Target, the CHAD domain-containing protein from Porticoccus: MDNFVFQEGDLSAEFNRVVLQQTRLAREQLRSLTSKQLEGIHEARKCFKRLRACYRLLKSADKVTFRQGNQFFRDLSARLSVLRDTEVMSQTLLSLRADNHGLVDTTTFTFDQLERQLVLQQPETIAQAMIQSQLVSDQLGQFLRRYKQAEQPTLDADVLLKALVTSYAASRRSWQRARHSGDDDDCHHWRKCVKYYWYQLRLISLLCPPPKAQLNSLETLCDLLGDHHDLTVLKVQLARVASAEQSLQALIARRQRQLFQDADDLAESLFKRRTGHYAAWLTKRWHKIVS
Starting binder, an 86-residue minibinder: SKEEYKKEYMKFLEEYLESLKKQVKRLEELIKEMKKLVKEREDSDDEDDKEFIKRFRFMMVYLIFSMGAMEKIIEKIEKIIKRLKK

Predicted structure:
């Protein structure tokens, strides 16, 4: 059962239930057994993105609470990000190698060197993951204690709908920017905007179900942009470790172009509505289903 | 060329050797940090601290094993480099 869905009833009570539940889940995942430490970090970081999506719902009505919650979970996720990046790099290298059997011998040698280097670093990576997981877990425990003792945030339908429109608009704007610039940073920003929008739609999926095709297309878009970002991370690491072979960098760039083209195709349908039209459509849908 | 191949192979071995030695040193530093964290909690009756100590002691054993494996590879590479210099 997915606890990341608002149930019928008081929106403020549901917001607070979800925040507590996701925080507890993240803390539990970070206490995973040593052999599953990187898996636990992955799951905890998903919880942090969900929590940030929740706090972004408050932006128009309680800017201070939005900023504090969003920054808190962003900073915790950042402590864990380099450890997750090592695992992603290994998986990305395996995928590139599997899909490109016709590469020259020198490219194959570079793949083998990079894989060997990542395996060599694995014990250090796991140990650092355990240390950082404990530090983050301690901060989550402190957060849970403060949350239960303090005045809890409130959320009403107008604030919720405004937040969804804002997330849609940000996703549409960042898409347009990324397609014009072709810049990896703009594409990563677009990915983050779409992820928050997708999570917020999931939160209300029981109260006000979005069209099923929309949710599926957004999930596919998030996956495509995630794969694109994984290649950006690999590209940065290759530049730091060795003069990356021209053929390997060209392969990465070609894969990123294809991923972006597929993402752009989905975005044409997903973000067709101008923001004002989307706002009117969403408001009508909410009043029809929820009222 | 046989000489170019030998030169490239020597460069590869020397770089790999350096990477292994750096990794062993980093693991030693991590073990010291983990020992400190364990010592801070060693006398606690808190069940969370007891579980922390168990996890960290297990990881330190894994790091020591990993260092031993790397040290064996270092010895092997050093032998090969000596042979190639003759």
């Amino acid at each position: 059962m997915d606890n990341f869905v608002f149930q019928e009833g008081d929106l403020s009570a549901e917001f607070n239930r979800v925040v507590l539940q996701q925080t507890r889940l993240a803390r539990e995942q970070l206490r995973s057994l040593t052999s599953k430490q990187l898996e636990g970090i992955h799951e905890a970081r998903k919880c942090f993105k969900r929590l940030r999506a929740c706090y972004r719902l408050l932006k128009s009505a309680d800017k201070v609470t939005f900023r504090q919650g969003n920054q808190f979970f962003r900073d915790l996720s950042a402590r864990l990000s380099v450890l997750r990046d090592t695992e992603v790099m290994s998986q990305t290298l395996l995928s590139l190698r599997a899909d490109n059997h016709g590469l020259v011998d020198t490219t194959t040698f570079t793949f083998d060197q990079l894989e060997r280097q990542l395996v060599l670093q694995q014990p250090e990576t796991i140990a650092q993951a355990m240390i950082q997981s404990q530090l983050v877990s301690d901060q989550l425990g402190q957060f849970l204690r403060r949350y239960k003792q303090a005045e809890q945030p409130t959320l009403d339908a107008d604030v919720l709908l405004k937040a969804l429109v804002t997330s849609y608009a940000a996703s549409r704007r960042s898409w347009q920017r990324a397609r014009h610039s072709g810049d990896d940073d703009d594409c990563h920003h677009w990915r983050k905007c779409v992820k928050y929008y997708w999570y917020q739609l999931r939160l209300i999926s029981l109260l006000c179900p979005p069209p099923k095709a929309q949710l599926n297309s957004l999930e596919t878009l998030c996956d495509l942009l995630g794969d694109h970002h994984d290649l950006t991370v690999l590209k940065v690491q290759l530049a730091r470790v060795a003069s990356a072979e021209q053929s390997l960098q060209a392969l990465i760039a070609r894969r990123q172009r294809q991923l972006f083209q597929d993402a752009d195709d989905l975005a044409e349908s997903l973000f067709k509505r101008r923001t004002g039209h989307y706002a009117a459509w969403l408001t009508k849908r909410w009043h029809k289903i929820v009222s | 060329s046989k000489e170019e191949y030998k030169k490239e192979y020597m460069k590869f071995l020397e770089e790999y050797l350096e990477s292994l030695k750096k990794q062993v040193k980093r693991l030693e530093e991590l073990i010291k940090e983990m020992k400190k964290l364990v010592k801070e909690r060693e006398d606690s009756d808190d069940e969370d601290d007891k579980e922390f100590i168990k996890r960290f002691r297990f990881m330190m054993v894994y790091l020591i094993f990993s260092m031993g494996a790397m040290e064996k590879i270092i010895e092997k590479i050093e032998k090969i480099i000596k042979r190639l210099k003759k």

The site is mostly helical. Target residues Leu120, Pro123, Ala127, Met130 and Ile131 offer apolar surface, Glu124 adds a negative charge, and Arg31 lies near a short loop holding Leu33. Two binder helices cover it. On helix 1, Leu20, Leu27, Leu30, Met34 and Leu37 make apolar contacts, while Arg26 forms a salt bridge with the target's Glu124. On helix 2, Phe56, Met59, Tyr62 and Leu63 cover the middle, and Asp48 pairs with the target's Arg31. Every structure and every effect on binding described here was computed by a structure prediction model scoring the interface; none was measured.

## Step 1: E8L

Problem: Glu8 sits on helix 1 of the binder, away from the target. Is the E8L variant a gain or a loss for binding?

Solution: Seemingly a gain, by prediction, so Leu8 is carried forward. Neither the old glutamate nor the new leucine has a steady contact with the target. The contacts therefore don't explain the improvement; an indirect effect within the binder is possible, but unproven.

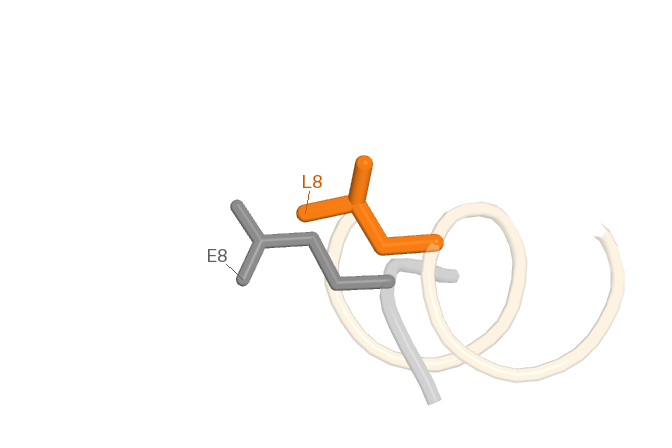
Close-up of E8L, with the old side chain in gray and the new one in orange; no target residue is close enough to be drawn. These views use one predicted model apiece and draw its polar contacts as dashes; the text counts only contacts that most of the models share.

## Step 2: L30Y

Problem: Leu30, on helix 1, rests against the target's Glu124 and Gln128. How does L30Y change binding to the target?

Solution: It is predicted to erode binding badly, and Leu30 stays. The model no longer places the complex with confidence, so there are no new contacts to read. Tyrosine is much bulkier than leucine, and a likely reason is that this spot has no room for it.

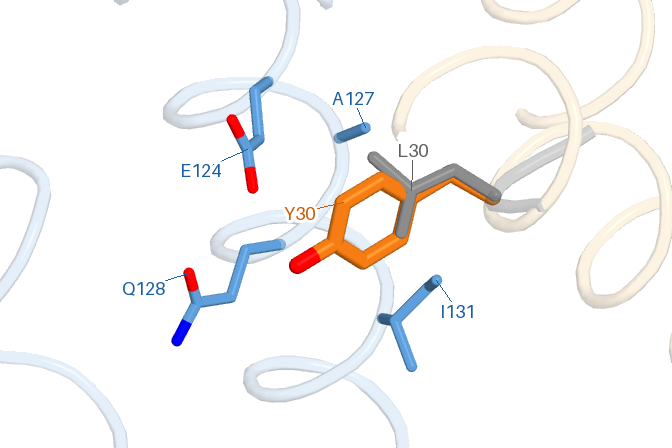
Close-up of L30Y, with target residues Glu124, Ala127, Gln128 and Ile131.

## Step 3: R26E, Y62K, L63Y and S66N

Problem: One substitution falls on helix 1 (R26E) and three on helix 2 (Y62K, L63Y, S66N). Should this variant bind worse than the best design so far?

Solution: Yes, far worse by prediction, and none of the four is kept. Before the change, Arg26 pairs with the target's Glu124, while Tyr62, Leu63 and Ser66 all touch its Pro123. Afterwards the pose is too uncertain to interpret. Reversing the charge opposite Glu124 is a plausible contributor, but this step alone cannot divide the blame.

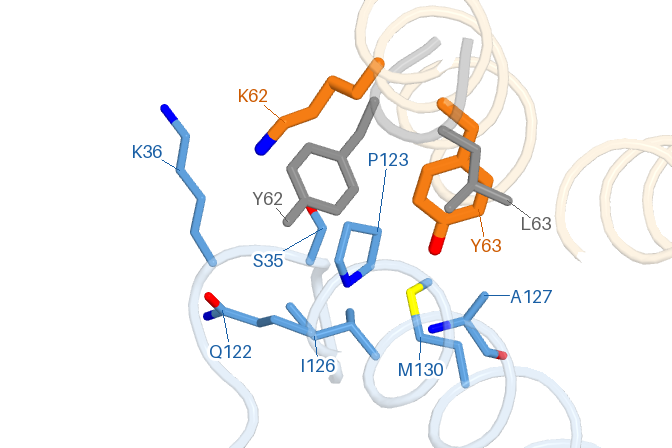
Close-up of L63Y and Y62K, the variant laid onto the earlier design's pose, with target residues including Pro123, Ile126, Ala127 and Met130.

## Step 4: L27N

Problem: Leu27, on helix 1, presses on the target's Pro123 and Glu124. What does L27N do to the strength of the complex?

Solution: It weakens it, according to the model, so Leu27 stays for now. Asn27 keeps only a light touch on Glu124. Nearby, the binder's Gln23 loses its hydrogen bond to Glu124, and Phe12 loses its contact with the target's Arg116. In this version of the binder, the likely cost is trading an apolar side chain for a smaller, polar one beside Pro123.

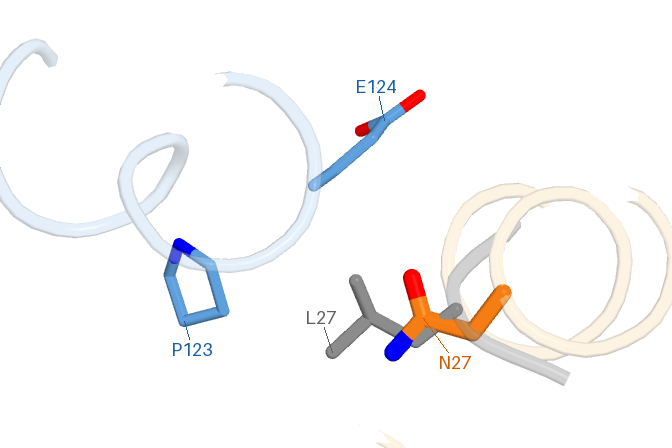
Close-up of L27N, with target residues Pro123 and Glu124.

## Step 5: R26E

Problem: Here the charge reversal at helix 1 position 26 is made by itself. True or false: R26E would cost the binder some of its binding?

Solution: True; a large loss is predicted, and Arg26 remains. The salt bridge with the target's Glu124 cannot survive this substitution, and the model finds no pose it trusts. Two negative side chains facing each other should repel, which probably accounts for the result. It also shows that R26E is enough on its own to cause a large predicted loss.

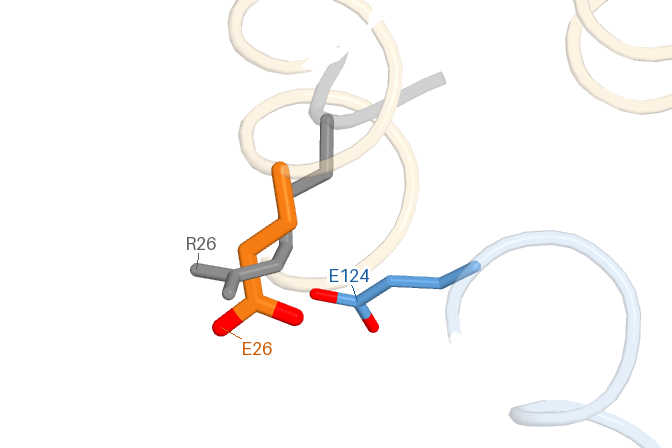
Close-up of R26E, with target residue Glu124.

## Step 6: Q23L and L63I

Problem: Q23L alters helix 1 near the target's Leu120, and L63I alters helix 2 near Pro123 and Ala127. What happens to binding in this variant?

Solution: It likely goes down, and neither substitution is kept. Leu23 still touches Leu120 and Glu124 but gives up glutamine's hydrogen bond to Glu124. Ile63 meets Pro123 and Ala127 more loosely than Leu63 does. Either change could contribute, and the pair does not separate them.

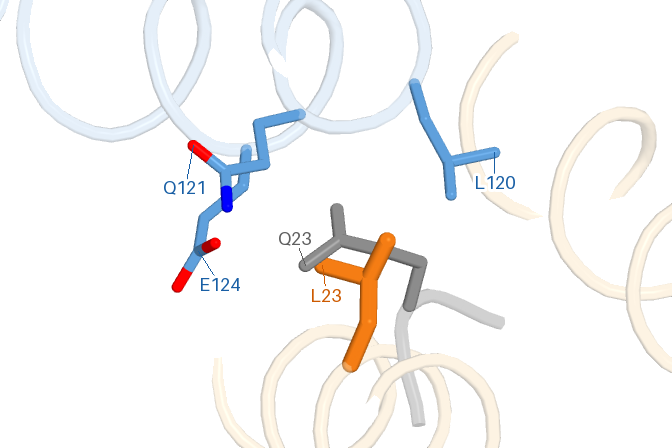
Close-up of Q23L, with target residues Leu120, Gln121 and Glu124.

## Step 7: M34F and Y62F

Problem: M34F places an aromatic ring on helix 1 near the target's Ile131, and Y62F removes a hydroxyl on helix 2 beside Pro123. Is the variant a gain or a loss?

Solution: Seemingly a loss, in the model's estimate, so both original residues stay. Yet Phe34 reaches more of the target, adding Ala127 and Met130 to Ile131, and Phe62 still rests on Pro123. The contacts don't explain the drop, and the step can't say which substitution causes it.

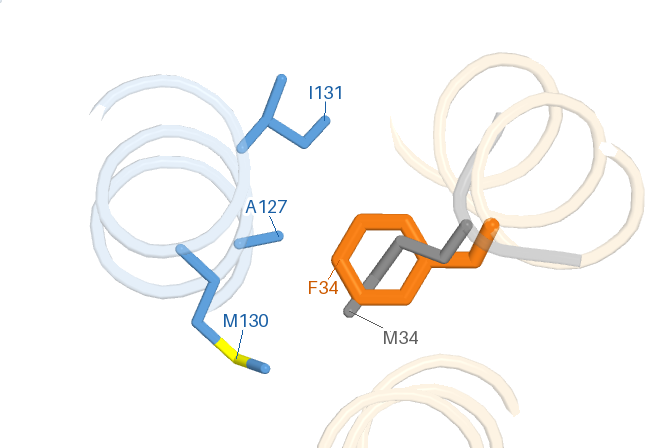
Close-up of M34F, with target residues Ala127, Met130 and Ile131.

## Step 8: L30A

Problem: Position 30 on helix 1 is now made smaller instead of larger. How does L30A change binding to the target?

Solution: It is predicted to boost binding, and Ala30 joins the best design so far. Alanine only grazes the target's Ala127, Gln128 and Ile131, where leucine leaned on Glu124 and Gln128. Elsewhere, the binder's Arg55 gains a hydrogen bond to the backbone of the target's Leu33. Perhaps a small side chain lets the helices settle better here, which would also fit the poor result with tyrosine.

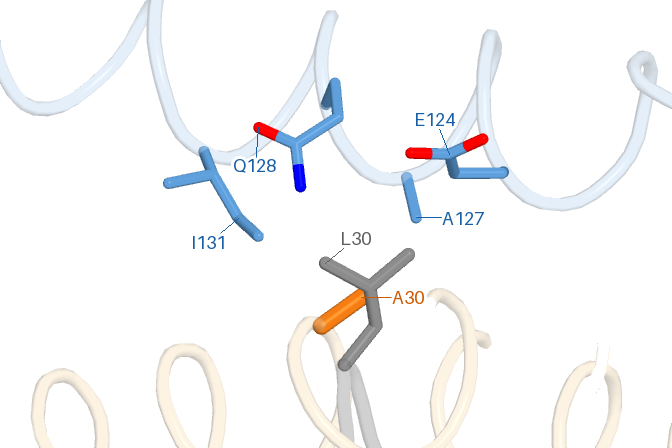
Close-up of L30A, with target residues Glu124, Ala127, Gln128 and Ile131.

## Step 9: L27N and D48H

Problem: L27N returns on helix 1, now with Ala30 present and together with D48H on helix 2, near the target's Arg31. Should this variant bind worse than the best design so far?

Solution: No, it should bind better, and both substitutions are carried forward. Asn27 again touches Glu124 only lightly. His48 gives up aspartate's salt bridge with Arg31, but bonds to that residue's backbone and also rests on the target's Leu33. The binder's Met34 gains contacts with Ala127 and Met130. The histidine's broader contact may help, though the new background may also make Asn27 easier to accept.

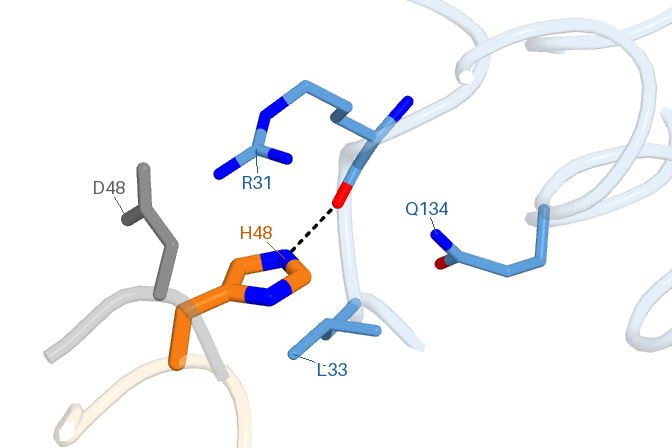
Close-up of D48H, with target residues Arg31, Leu33 and Gln134.

## Step 10: Y16H

Problem: Tyr16, on helix 1, lies at the edge of the interface near the target's Leu120. What does Y16H do to the strength of the complex?

Solution: Nothing notable is predicted, and Tyr16 is retained. Both side chains only brush Leu120, so a small effect is unsurprising. The binder's Phe52 picks up a contact with the target's Leu33, without a visible benefit.

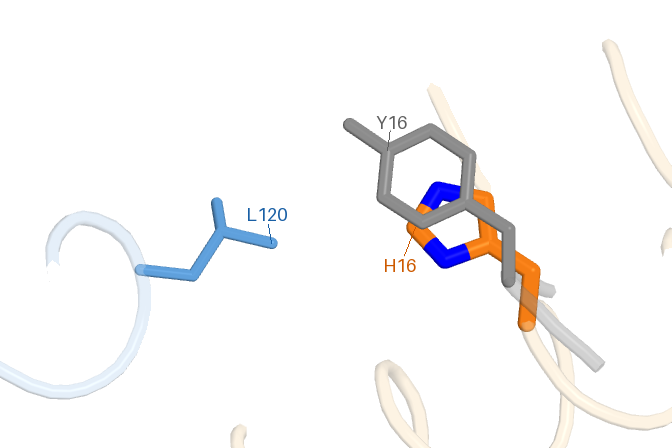
Close-up of Y16H, with target residue Leu120.

## Step 11: F12P and A30Q

Problem: Both substitutions fall on helix 1: F12P near the target's Gln113, and A30Q near Glu124 and Gln128. True or false: they would cost the binder some of its binding?

Solution: True, a loss is predicted, and neither is kept. Gln30 actually gains hydrogen bonds, to Gln128 and to the backbone of Glu124. Pro12, however, has no steady contact, and the binder's Leu20 loses its hold on Leu120. Proline tends to disrupt helices, so it is a reasonable suspect, but the two changes are not tested apart.

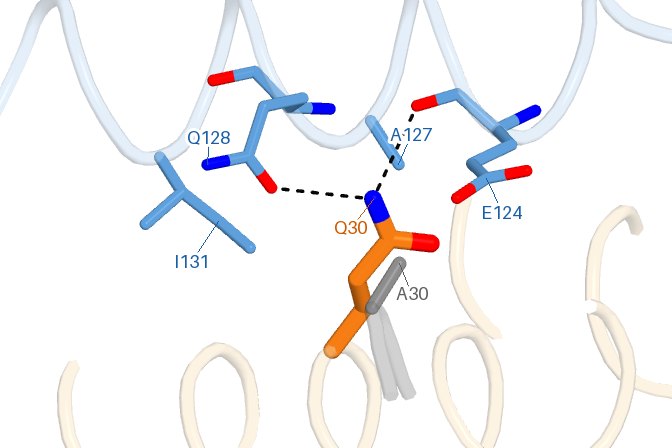
Close-up of A30Q, with target residues Glu124, Ala127, Gln128 and Ile131.

## Step 12: Y16K, A30D, Y62M and M70A

Problem: Y16K and A30D alter helix 1, while Y62M and M70A alter helix 2. What happens to binding?

Solution: It likely goes down sharply, and all four are dropped. Asp30 gains a hydrogen bond to the target's Gln128, but Lys16, Met62 and Ala70 have no steady contact. The binder's Leu20 also leaves Leu120. Losing contact at Leu120 and Pro123 together probably matters, though no single substitution can be blamed.

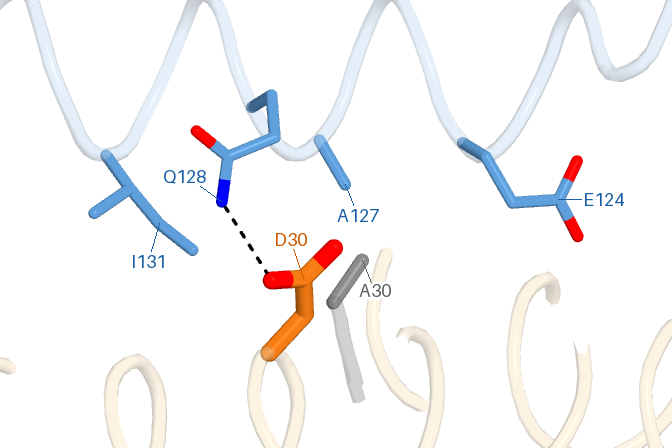
Close-up of A30D, with target residues Glu124, Ala127, Gln128 and Ile131.

## Step 13: R26N, M34V, H48Q and R55H

Problem: R26N and M34V are on helix 1, H48Q and R55H on helix 2. Is this variant a gain or a loss?

Solution: Seemingly a heavy loss, by prediction, and nothing is carried forward. The original side chains touch Glu124, the Ala127 to Ile131 stretch, and the loop around Leu33. With all four replaced, the model has no reliable pose. Asn26 removes a positive charge near Glu124, one possible factor among several.

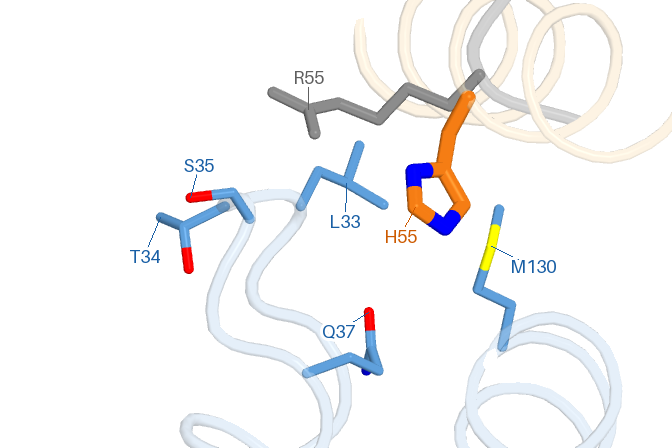
Close-up of R55H, the variant laid onto the earlier design's pose, with target residues including Leu33, Gln37 and Met130.

## Step 14: R26H and H48Q

Problem: R26H sits opposite the target's Glu124, and H48Q near Arg31. How does this pair change binding?

Solution: It is expected to erode binding, so Arg26 and His48 stay. His26 still touches Glu124, and Gln48 bonds to Arg31. But position 48 no longer reaches Leu33, and the binder's Glu51 and Arg55 lose their contacts there too. A weaker grip on that loop may explain the loss, with each substitution's share unknown.

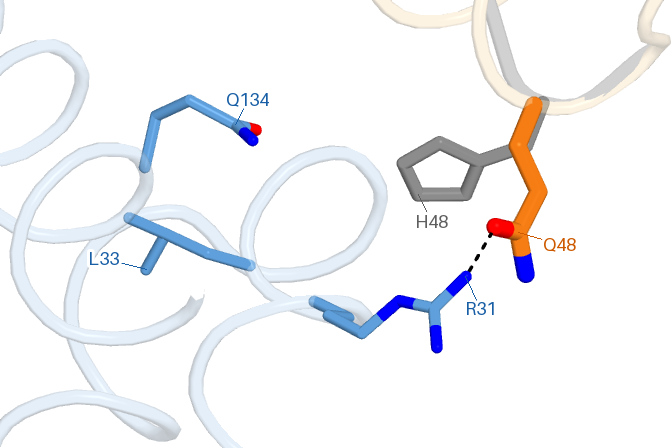
Close-up of H48Q, with target residues Arg31, Leu33 and Gln134.

## Step 15: F12Y, R26K, F52M and S66F

Problem: F12Y and R26K change helix 1; F52M and S66F change helix 2. Should this variant bind worse than the best design so far?

Solution: No, it should bind better, and all four are carried forward. Lys26 keeps a positive charge against Glu124, Met52 still covers Gln134, and Phe66 meets Pro123 with a larger, aromatic surface than serine's. Tyr12 touches the target only lightly. The added apolar surface at 66 is a plausible help, but the credit belongs to the group.

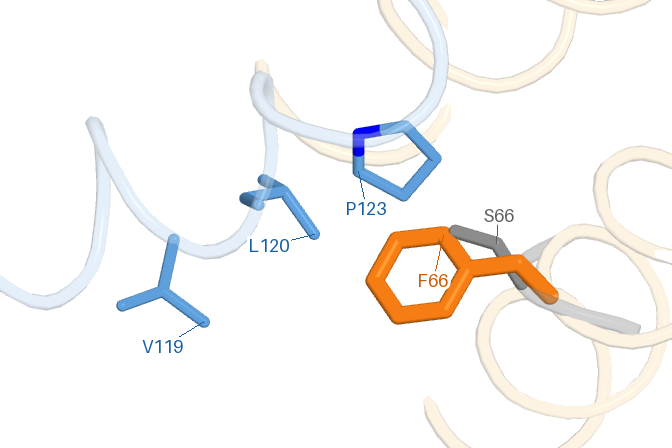
Close-up of S66F, with target residues Val119, Leu120 and Pro123.

## Step 16: Q23Y and A30V

Problem: Both substitutions are on helix 1, Q23Y near the target's Leu120 and Gln121, A30V near Glu124 and Ile131. What do they do to the strength of the complex?

Solution: Nothing notable, the model suggests, and neither is adopted. Tyr23 adds a hydrogen bond to Gln121, and Val30 makes firmer contact than alanine. Why these extra contacts bring no gain is not clear from the structure.

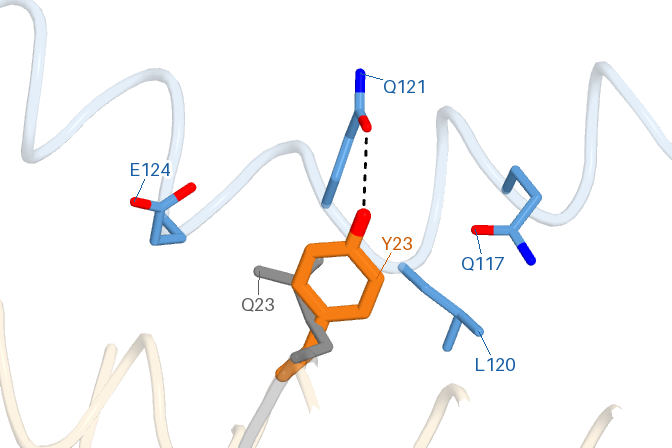
Close-up of Q23Y, with target residues Gln117, Leu120, Gln121 and Glu124.

## Step 17: Y16W and M70Y

Problem: Y16W on helix 1 and M70Y on helix 2 both lie near the target's Leu120. True or false: they would cost the binder some of its binding?

Solution: False; binding is predicted to be retained, though not improved, so the best design so far stands. Trp16 makes fuller contact with Arg116 and Leu120, and Tyr70 adds a hydrogen bond to Leu120's backbone. Again, the contacts don't show why the extra reach goes unrewarded.

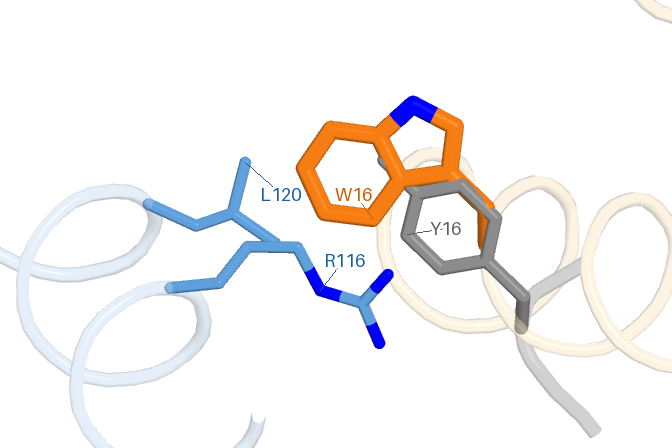
Close-up of Y16W, with target residues Arg116 and Leu120.

## The best design

The best design overall is the one from step 15, predicted to bind far better than the start. It carries E8L, F12Y, R26K, L27N, L30A, D48H, F52M and S66F.

Final binder: SKEEYKKLYMKYLEEYLESLKKQVKKNEEAIKEMKKLVKEREDSDDEHDKEMIKRFRFMMVYLIFFMGAMEKIIEKIEKIIKRLKK

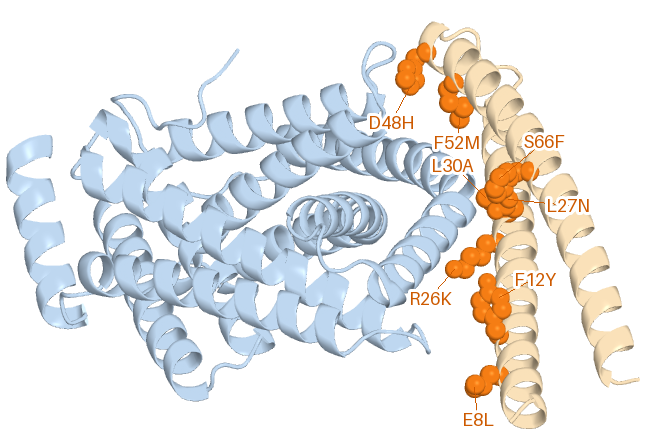
The whole final complex, target in pale blue and binder in pale orange, with the side chains that differ from the start as orange spheres.

## What this target wants

The predictions favor an apolar core: Leu20 and Met70 on the target's Leu120, Met59, Tyr62, Leu63 and Phe66 around Pro123, and Met34, Leu37 and Phe56 toward Met130 and Ile131. Every replacement tried at Tyr62 or Leu63 came in a losing group, so keeping both is prudent, not proven necessary.

Position 26 wants a positive charge facing Glu124. Glutamate there is the clearest thing to avoid, since it fails alone. Position 30 favors a small side chain: alanine helps, tyrosine fails badly, and valine is tolerated alongside Q23Y. Near Arg31 and Leu33, His48 looks useful, while glutamine there appears only in losing combinations. Asn27 remains ambiguous, losing alone but gaining alongside D48H in a later background.

Finally, more contacts do not guarantee stronger predicted binding. Several substitutions add them for no gain, while L30A improves the prediction with a lighter touch.